Designing a minibinder for a bacterial Xre family transcriptional regulator

The binder covers a surface near the C-terminus of its target, a bacterial Xre family transcriptional regulator. Helices there present hydrophobic side chains beside an acidic patch, and a basic loop runs between them.

Target sequence: MELGEKLKRIRKNLKDKTLQEVYEGTNISVSFLSDIERGKTKPSIDTLRKLADYYEVNWSDLLDVNEEEKKIDDTDLYPPGLKVLINDQHDLDPNVIEVMLAMERRAKRKPETKEDWRDYYFSIKYLMGL

Starting binder, a helical chain of 68 residues: SEEESEEERRRRRRRELLKSMPFRELLDRYTEAYDEVYAEYPGQPEIARRRMREVAEELKREYEEAEQ

Predicted structure:
């Protein structure tokens, strides 16, 4: 399902909101929201963050236009270095972790050690906070 | 807020520029660089990690400079 169609389904079917109400809650213009939902433009990371926060949904539902991003929530399947990092640091942002896992699935070279994953985490967090 | 500081205005401008750059494109550029950097510094993970921090900073600067 395309990202715009997913956002429209969330808005209308799950949250029962008009585009005007979303504008009032996010300050994202109605015309821009409409363009995003129709697939005429791709939203930025910041726009996706605002929409995810407003709709109270997980980033994983919004970040990948392919239907397969909904994974079994099983931390035993995490790469070993990431598991070590998560066990050692309890304040990691779950949204950043979900993005990291989506990127790792597409990467030719993958982070291996805890230290590799830590720097990967902070780099992605930095890019997501643009 | 009804009144914005110069910093808040800069943040809004940056958000508007992000509307024109696909989230996936930023991630793809970082991911491609990751493969190249680690291949360039085999057995030197501290150097590769430092280089990847620089890559993230460069990507952000390029994005912000597009506001000019």
């Amino acid at each position: 399902m395309e990202l715009g169609e997913k956002l429209k389904r969330i808005r209308k079917n799950l949250k029962d909101k008009t585009l005007q109400e979303v504008y009032e809650g996010t300050n994202i213009s109605v015309s821009f929201l409409s363009d995003i939902e129709r697939g005429k433009t791709k939203p930025s990371i910041d726009t996706l963050r605002k929409l995810a926060d407003y709709y109270e949904v997980n980033w994983s539902d919004l970040l990948d236009v392919n239907e397969e991003e909904k994974k079994i929530d099983d931390t035993d399947l995490y790469p070993p270095g990431l598991k070590v990092l998560i066990n050692d640091q309890h304040d990691l942002d779950p949204n950043v972790i979900e993005v990291m896992l989506a990127m790792e699935r597409r990467a030719k070279r993958k982070p291996e050690t805890k230290e590799d994953w830590r720097d990967y985490y902070f780099s992605i967090k930095y890019l997501m906070g643009l | 807020s009804e009144e914005e500081s110069e910093e808040e205005r800069r943040r809004r401008r940056r958000r508007e520029l992000l509307k024109s750059m696909p989230f996936r494109e930023l991630l793809d550029r970082y991911t491609e660089a990751y493969d190249e950097v680690y291949a360039e510094y085999p057995g030197q993970p501290e150097i590769a990690r430092r280089r990847m921090r620089e890559v993230a900073e460069e990507l952000k600067r390029e994005y912000e400079e597009a506001e000019q």

All structures and outcomes here are computed predictions, not laboratory measurements. Each step applies substitutions to the best design so far, called the parent, and is judged against it. Residues numbered up to 68 in this text belong to the binder, and those from 93 upward belong to the target.

Step 1. Before R15E, Y34R and R49M go on the order sheet, are they expected to hurt binding? Prediction: Yes, binding suffers, and the parent stays. R34 forms a salt bridge with target D119 but lacks the tyrosine's contacts with R109 and P111, while M49 cannot keep the salt bridge to D116. The binder shifts, and its Y38 also lets go of D116, so neglect of that aspartate may contribute. Position 15 has no lasting contact either way.

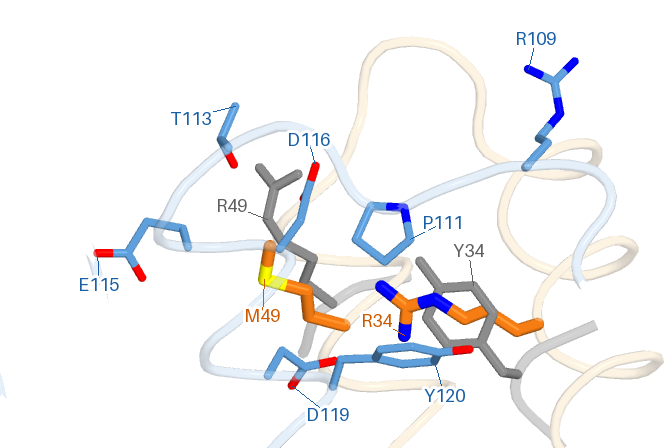
Y34R and R49M, with old side chains in gray, new ones in orange, and target residues including R109, D116 and D119 in blue. The close-ups each come from a single predicted structure, whose polar contacts are dashed; the description keeps to bonds found in a majority of the models.

Step 2. Do T31M, R49H and A56N leave predicted binding intact? Prediction: No, they impair it severely, and the parent is kept. In the parent, T31 rests against target A107, R49 pairs with D116, and A56 lies against S123 and L127. The variant cannot be placed reliably, so its contacts offer no explanation.

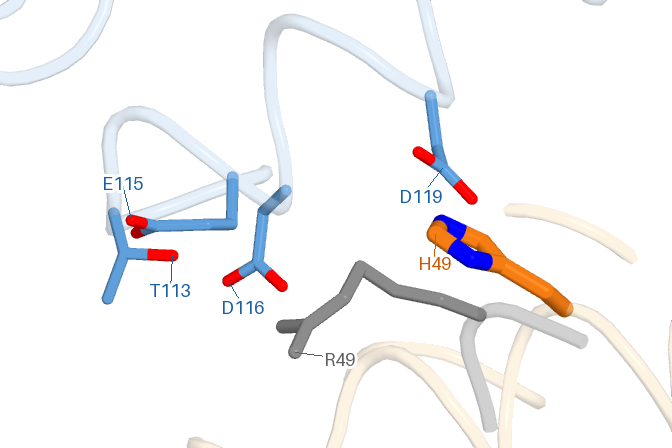
R49H, overlaid on the parent's pose near target E115, D116 and D119.

Step 3. What is the modelled binding outcome of T31D, Y34R and A56V? Prediction: Improved binding, making this the new parent. In a shifted pose, D31 hydrogen-bonds to target Y120, and R34 to the backbone of R109. V56 keeps the contact with target L127 and trades S123 for Y126, a plausible fit for a larger nonpolar side chain. Y34R also appears in step 1, so its value may depend on the accompanying substitutions.

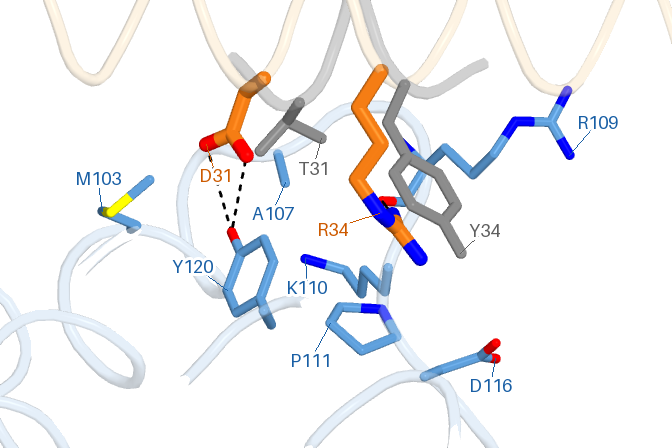
Y34R and T31D beside target A107, R109, P111 and Y120.

Step 4. Compared with the parent, does the version with L18V, A39I and R49N have better predicted binding? Prediction: No, binding declines sharply, and it is dropped. V18 gains contact with target V99 and M128, while I39 has no steady partner. The short, neutral N49 only grazes D119, where arginine pairs with both D116 and D119. That loss may outweigh the added packing.

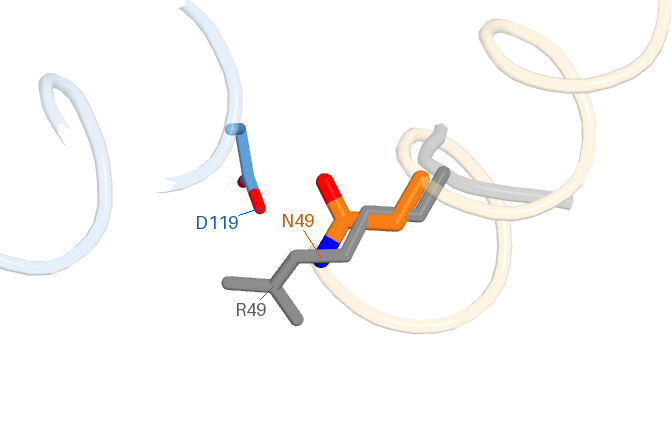
R49N near target D119, with the parent overlaid on the new pose.

Step 5. Should I expect R14D, L18F and D31P to boost binding? Prediction: No, expect a steep decline, so the parent stands. No dependable arrangement of the complex emerges. Proline cannot make aspartate's hydrogen bond to target Y120 and may distort the binder's second helix, but its effect cannot be separated from the others.

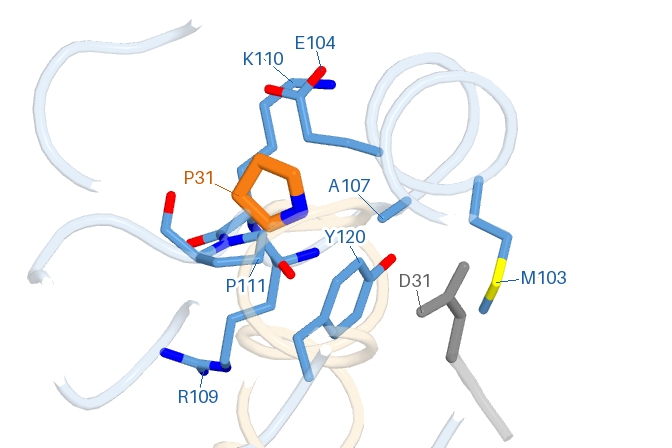
D31P, overlaid on the parent's pose near target M103, A107 and Y120.

Step 6. Is any binding penalty predicted from R14L and R15E? Prediction: None; they bring a bonus and are carried forward. Where R14 merely brushes target N95, leucine settles against N95 and L130, suggesting that this edge suits a nonpolar side chain. Position 15 still has no steady partner. Elsewhere, binder R10 gains a salt bridge to D93, and binder R24 no longer sits near the like-charged R106.

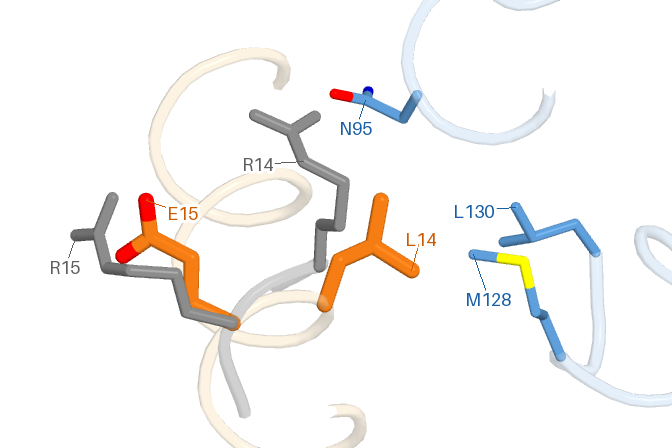
R14L and R15E with target N95, M128 and L130, the parent overlaid on the new pose.

Step 7. Before I order Y30F, R49M and E57V, are they predicted to hurt binding? Prediction: No, they are essentially neutral, and the parent is retained. F30 touches the same target residues as tyrosine (M103, Y120, S123 and L127), so the hydroxyl looks dispensable. M49 gives up the salt bridge to D116 and V57 the hydrogen bond to Y126, yet each stays against its partner, which may soften the loss.

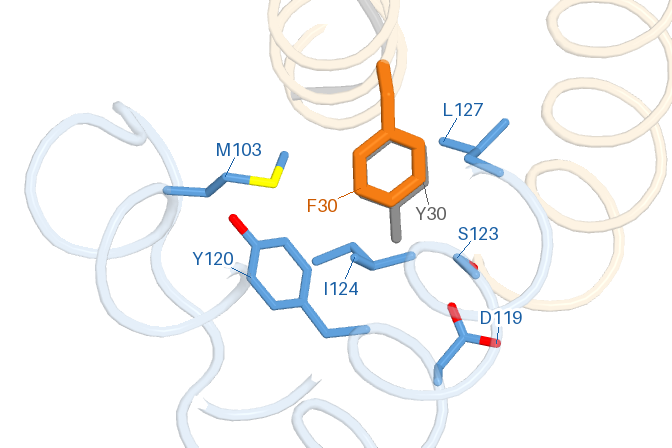
Y30F among target M103, Y120, S123 and L127.

Step 8. Does modelled binding survive L14E, M52F and K60Q intact? Prediction: No, it is badly impaired, and none is kept. The variant has no reliable placement on the target. Glutamate puts a charge where leucine meets target N95 and L130, and glutamine replaces a lysine bonded to the backbone of Y126. Either could matter, as could the added bulk at 52.

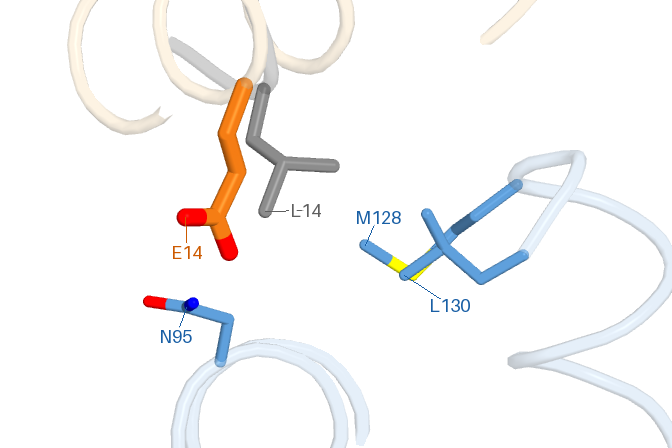
L14E, overlaid on the parent's pose near target N95, M128 and L130.

Step 9. How would you characterise predicted binding with D31V, R34F and Y38W? Prediction: Greatly impaired binding, leaving the parent in place. V31 and F34 make packing contacts but surrender the hydrogen bonds to target Y120 and the R109 backbone. W38 leans on R109 as tyrosine does, and binder D35 loses its salt bridges to K108 and R109. The loop region seems to prefer polar partners.

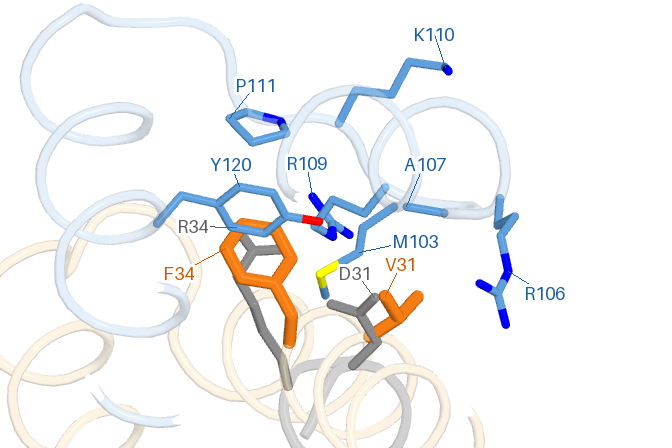
R34F and D31V beside target M103, A107, R109 and P111.

Step 10. Against the parent, do R10N, F23V and K60M improve computed binding? Prediction: No, binding falls a long way, and they are discarded. N10 loses the salt bridge to target D93, and the smaller V23 keeps M128 but no longer reaches L127. M60 still lies against Y126 and L127 but lacks lysine's hydrogen bond to the target backbone. These losses may add up.

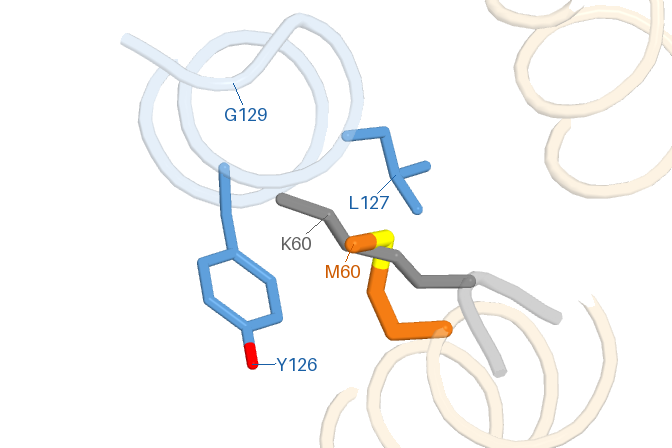
K60M beside target Y126, L127 and G129.

Step 11. Is a boost in binding to be expected from R10D, L18F and Y30H? Prediction: No, expect a large decline, and the parent carries on. D10 cannot pair with the equally acidic target D93, while F18 preserves the contact with V99. H30 picks up I124 but loses M103 and S123, so a smaller, more polar ring probably suits this hydrophobic patch less well.

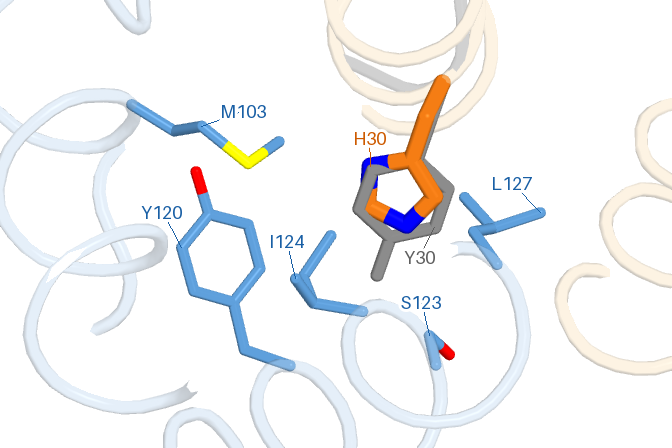
Y30H among target M103, Y120, I124 and L127, with the parent overlaid on the new pose.

Step 12. Any modelled binding penalty from Y38F and R49M? Prediction: Yes, a penalty, so neither is adopted. F38 still rests on target R109, and M49 touches D116 without a salt bridge. Binder D35 and R53 lose their salt bridges too. Because R49M is tolerated in step 7, this wider loss of charge pairing is a likelier cause than methionine alone.

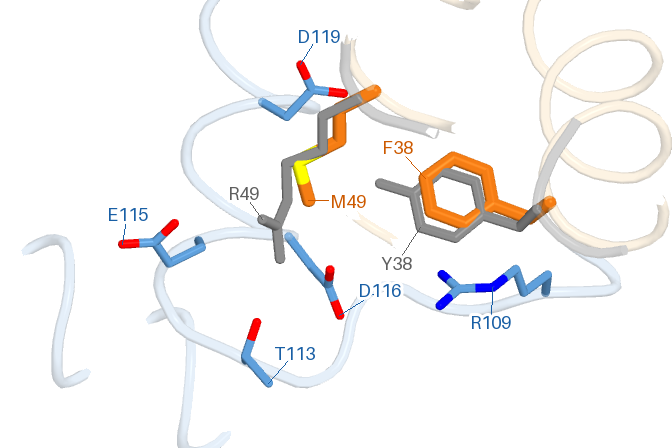
R49M and Y38F near target R109, D116 and D119.

Step 13. If I order L27K and D31E, should I expect binding to be hurt? Prediction: Yes, binding suffers heavily, and the parent remains. No trustworthy pose is found. Lysine brings charge to a position that otherwise meets the hydrophobic target M103, and glutamate may be too long to reproduce aspartate's hydrogen bond to Y120, though both explanations are conjecture.

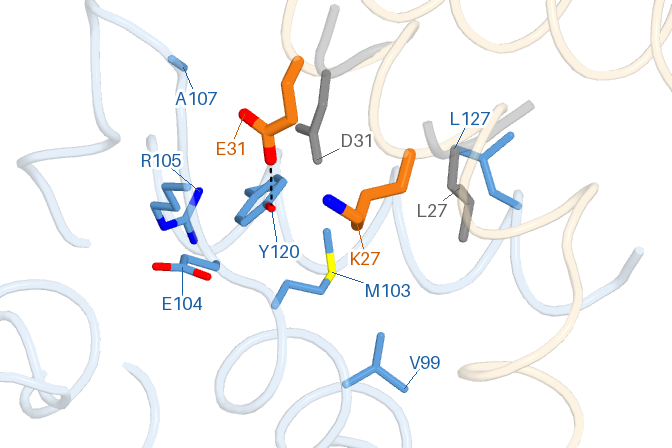
D31E and L27K with target V99, M103, A107 and Y120.

Step 14. Do L14M, R34Y and D35E leave computed binding intact? Prediction: No, they impair it and are set aside. M14 spreads across target N95, E98, V99 and M128, leaving L130. Y34 loses the hydrogen bond to the R109 backbone, and E35 touches K108 and R109 without forming salt bridges. Keeping the negative charge is apparently not enough to keep those pairings.

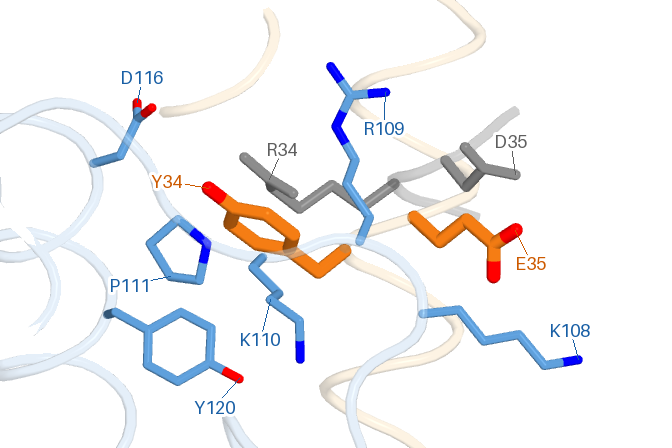
R34Y and D35E beside target K108, R109, P111 and Y120.

Step 15. What binding outcome is predicted for L14V, M21E and Y30F? Prediction: Improved binding, and this variant becomes the parent. V14 keeps target N95 and exchanges L130 for M128, F30 adds I124 to the ring's contacts, and E21 has no steady partner. Binder D31 moves its hydrogen bond from Y120 to the K108 backbone. Better hydrophobic fit may explain the gain, although Y30F also belongs to the neutral step 7 and cannot take sole credit.

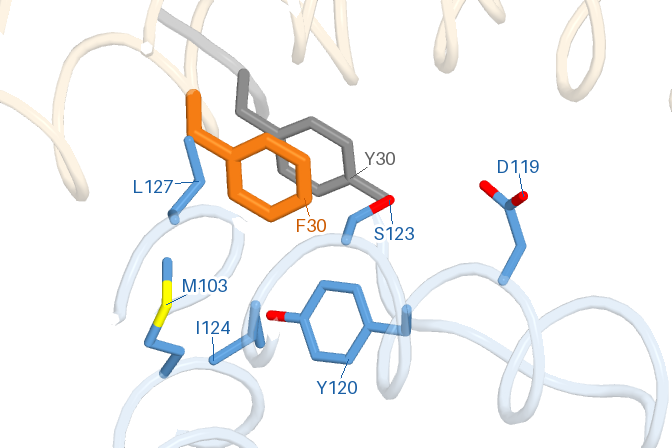
Y30F among target M103, Y120, S123, I124 and L127.

Step 16. Is the version with D31Y, Y38D and R49N predicted to bind better than the parent? Prediction: No, binding drops markedly, and the parent holds. Y31 exchanges the hydrogen bond to the target's K108 backbone for contact with M103, A107 and Y120. D38 scarcely reaches R109, and N49 loses the D116 salt bridge. The binder shifts, and its R34 and D35 lose their polar links to R109, which the new packing seems unable to offset.

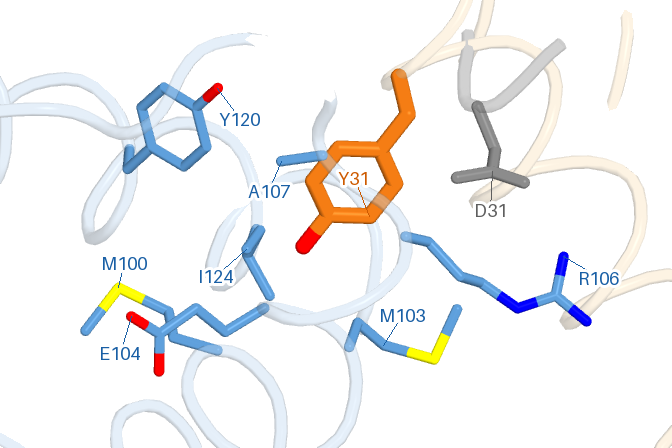
D31Y beside target M103, A107 and Y120.

Step 17. Should I expect stronger binding from F23I, L27Y and D35S? Prediction: No, expect much weaker binding, so the parent is unchanged. I23 loses phenylalanine's hold on target L127 and M128, although Y27 now reaches L127 as well as M103. S35 cannot form the salt bridge to R109. The pose moves and binder V14 and L17 come away from M128, suggesting a disturbed hydrophobic cluster.

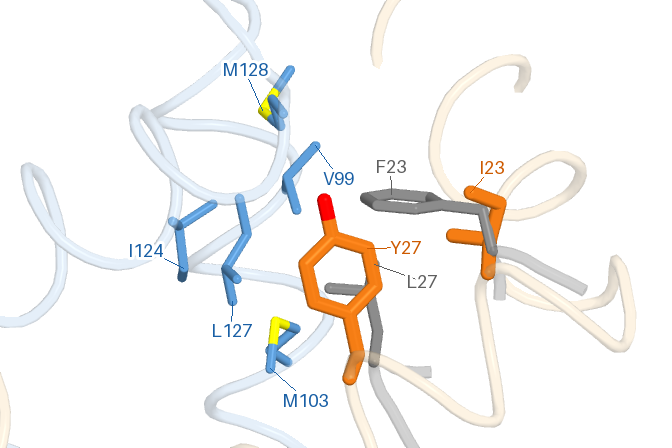
L27Y and F23I near target V99, M103, L127 and M128.

Step 18. Do Y38F, R49L and E67Q carry a predicted binding penalty? Prediction: Yes, a penalty, and they are not taken up. F38 stays against target R109, L49 retains only D119, and position 67 has no lasting contact. Salt bridges from binder positions 35, 49 and 53 disappear, as in step 12, which probably accounts for the decline.

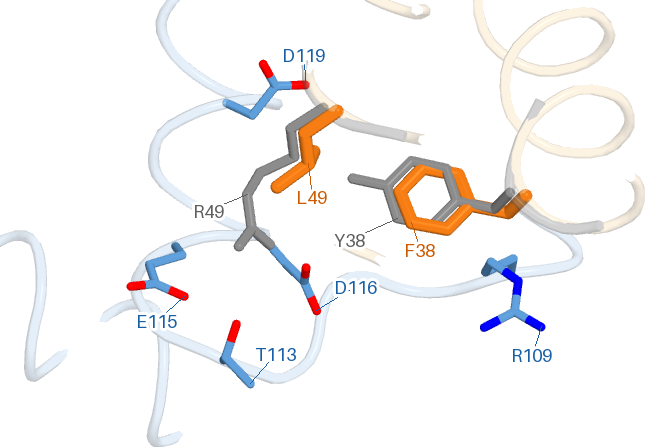
R49L and Y38F near target R109, E115, D116 and D119.

The best design overall comes from step 15 and is predicted to bind far better than the start, with a confidently modelled interface. Relative to the start, it carries R14V, R15E, M21E, Y30F, T31D, Y34R and A56V.

Final sequence: SEEESEEERRRRRVEELLKSEPFRELLDRFDEARDEVYAEYPGQPEIARRRMREVVEELKREYEEAEQ

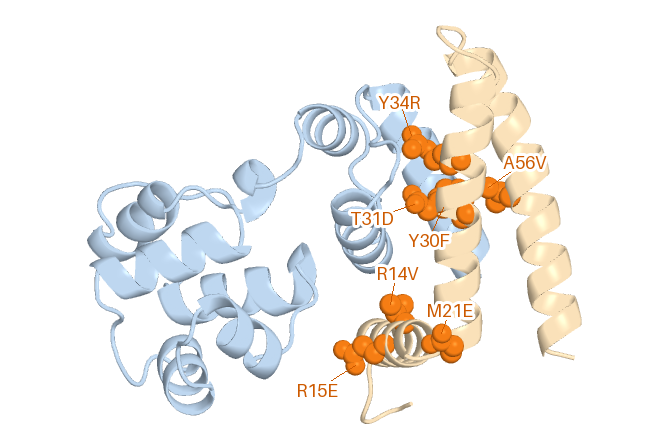
The final complex, with the target in pale blue, the binder in pale orange, and side chains that differ from the start as orange spheres.

What does this target want from a binder? Substitutions always come in groups here, so each preference is an inference. At the centre, the predictions favor hydrophobic side chains: binder F30 against target M103, Y120, I124 and L127, flanked by F23 on L127 and M128, L27 on M103, and V56 on Y126 and L127. Valine or leucine at binder position 14 extends this surface toward target N95.

Around that centre, the predictions favor well-placed polar groups. At the target's basic loop, binder D31 and R34 hydrogen-bond to the backbone, while D35 pairs with R109 and Y38 rests against it. Binder arginines 10, 11, 49 and 53 meet target D93, E98, D116 and D119 respectively, and binder K60 bonds to the backbone of Y126.

The predictions disfavor combinations that put an acid at binder position 14, lysine at 27 or histidine at 30, shrink F23, or replace R10, D31, R34, D35, Y38 or K60. Replacing R49 is at best part of a neutral step. Extra packing seldom appears to repay the loss of hydrogen bonds and salt bridges at the target's loop and acidic patch.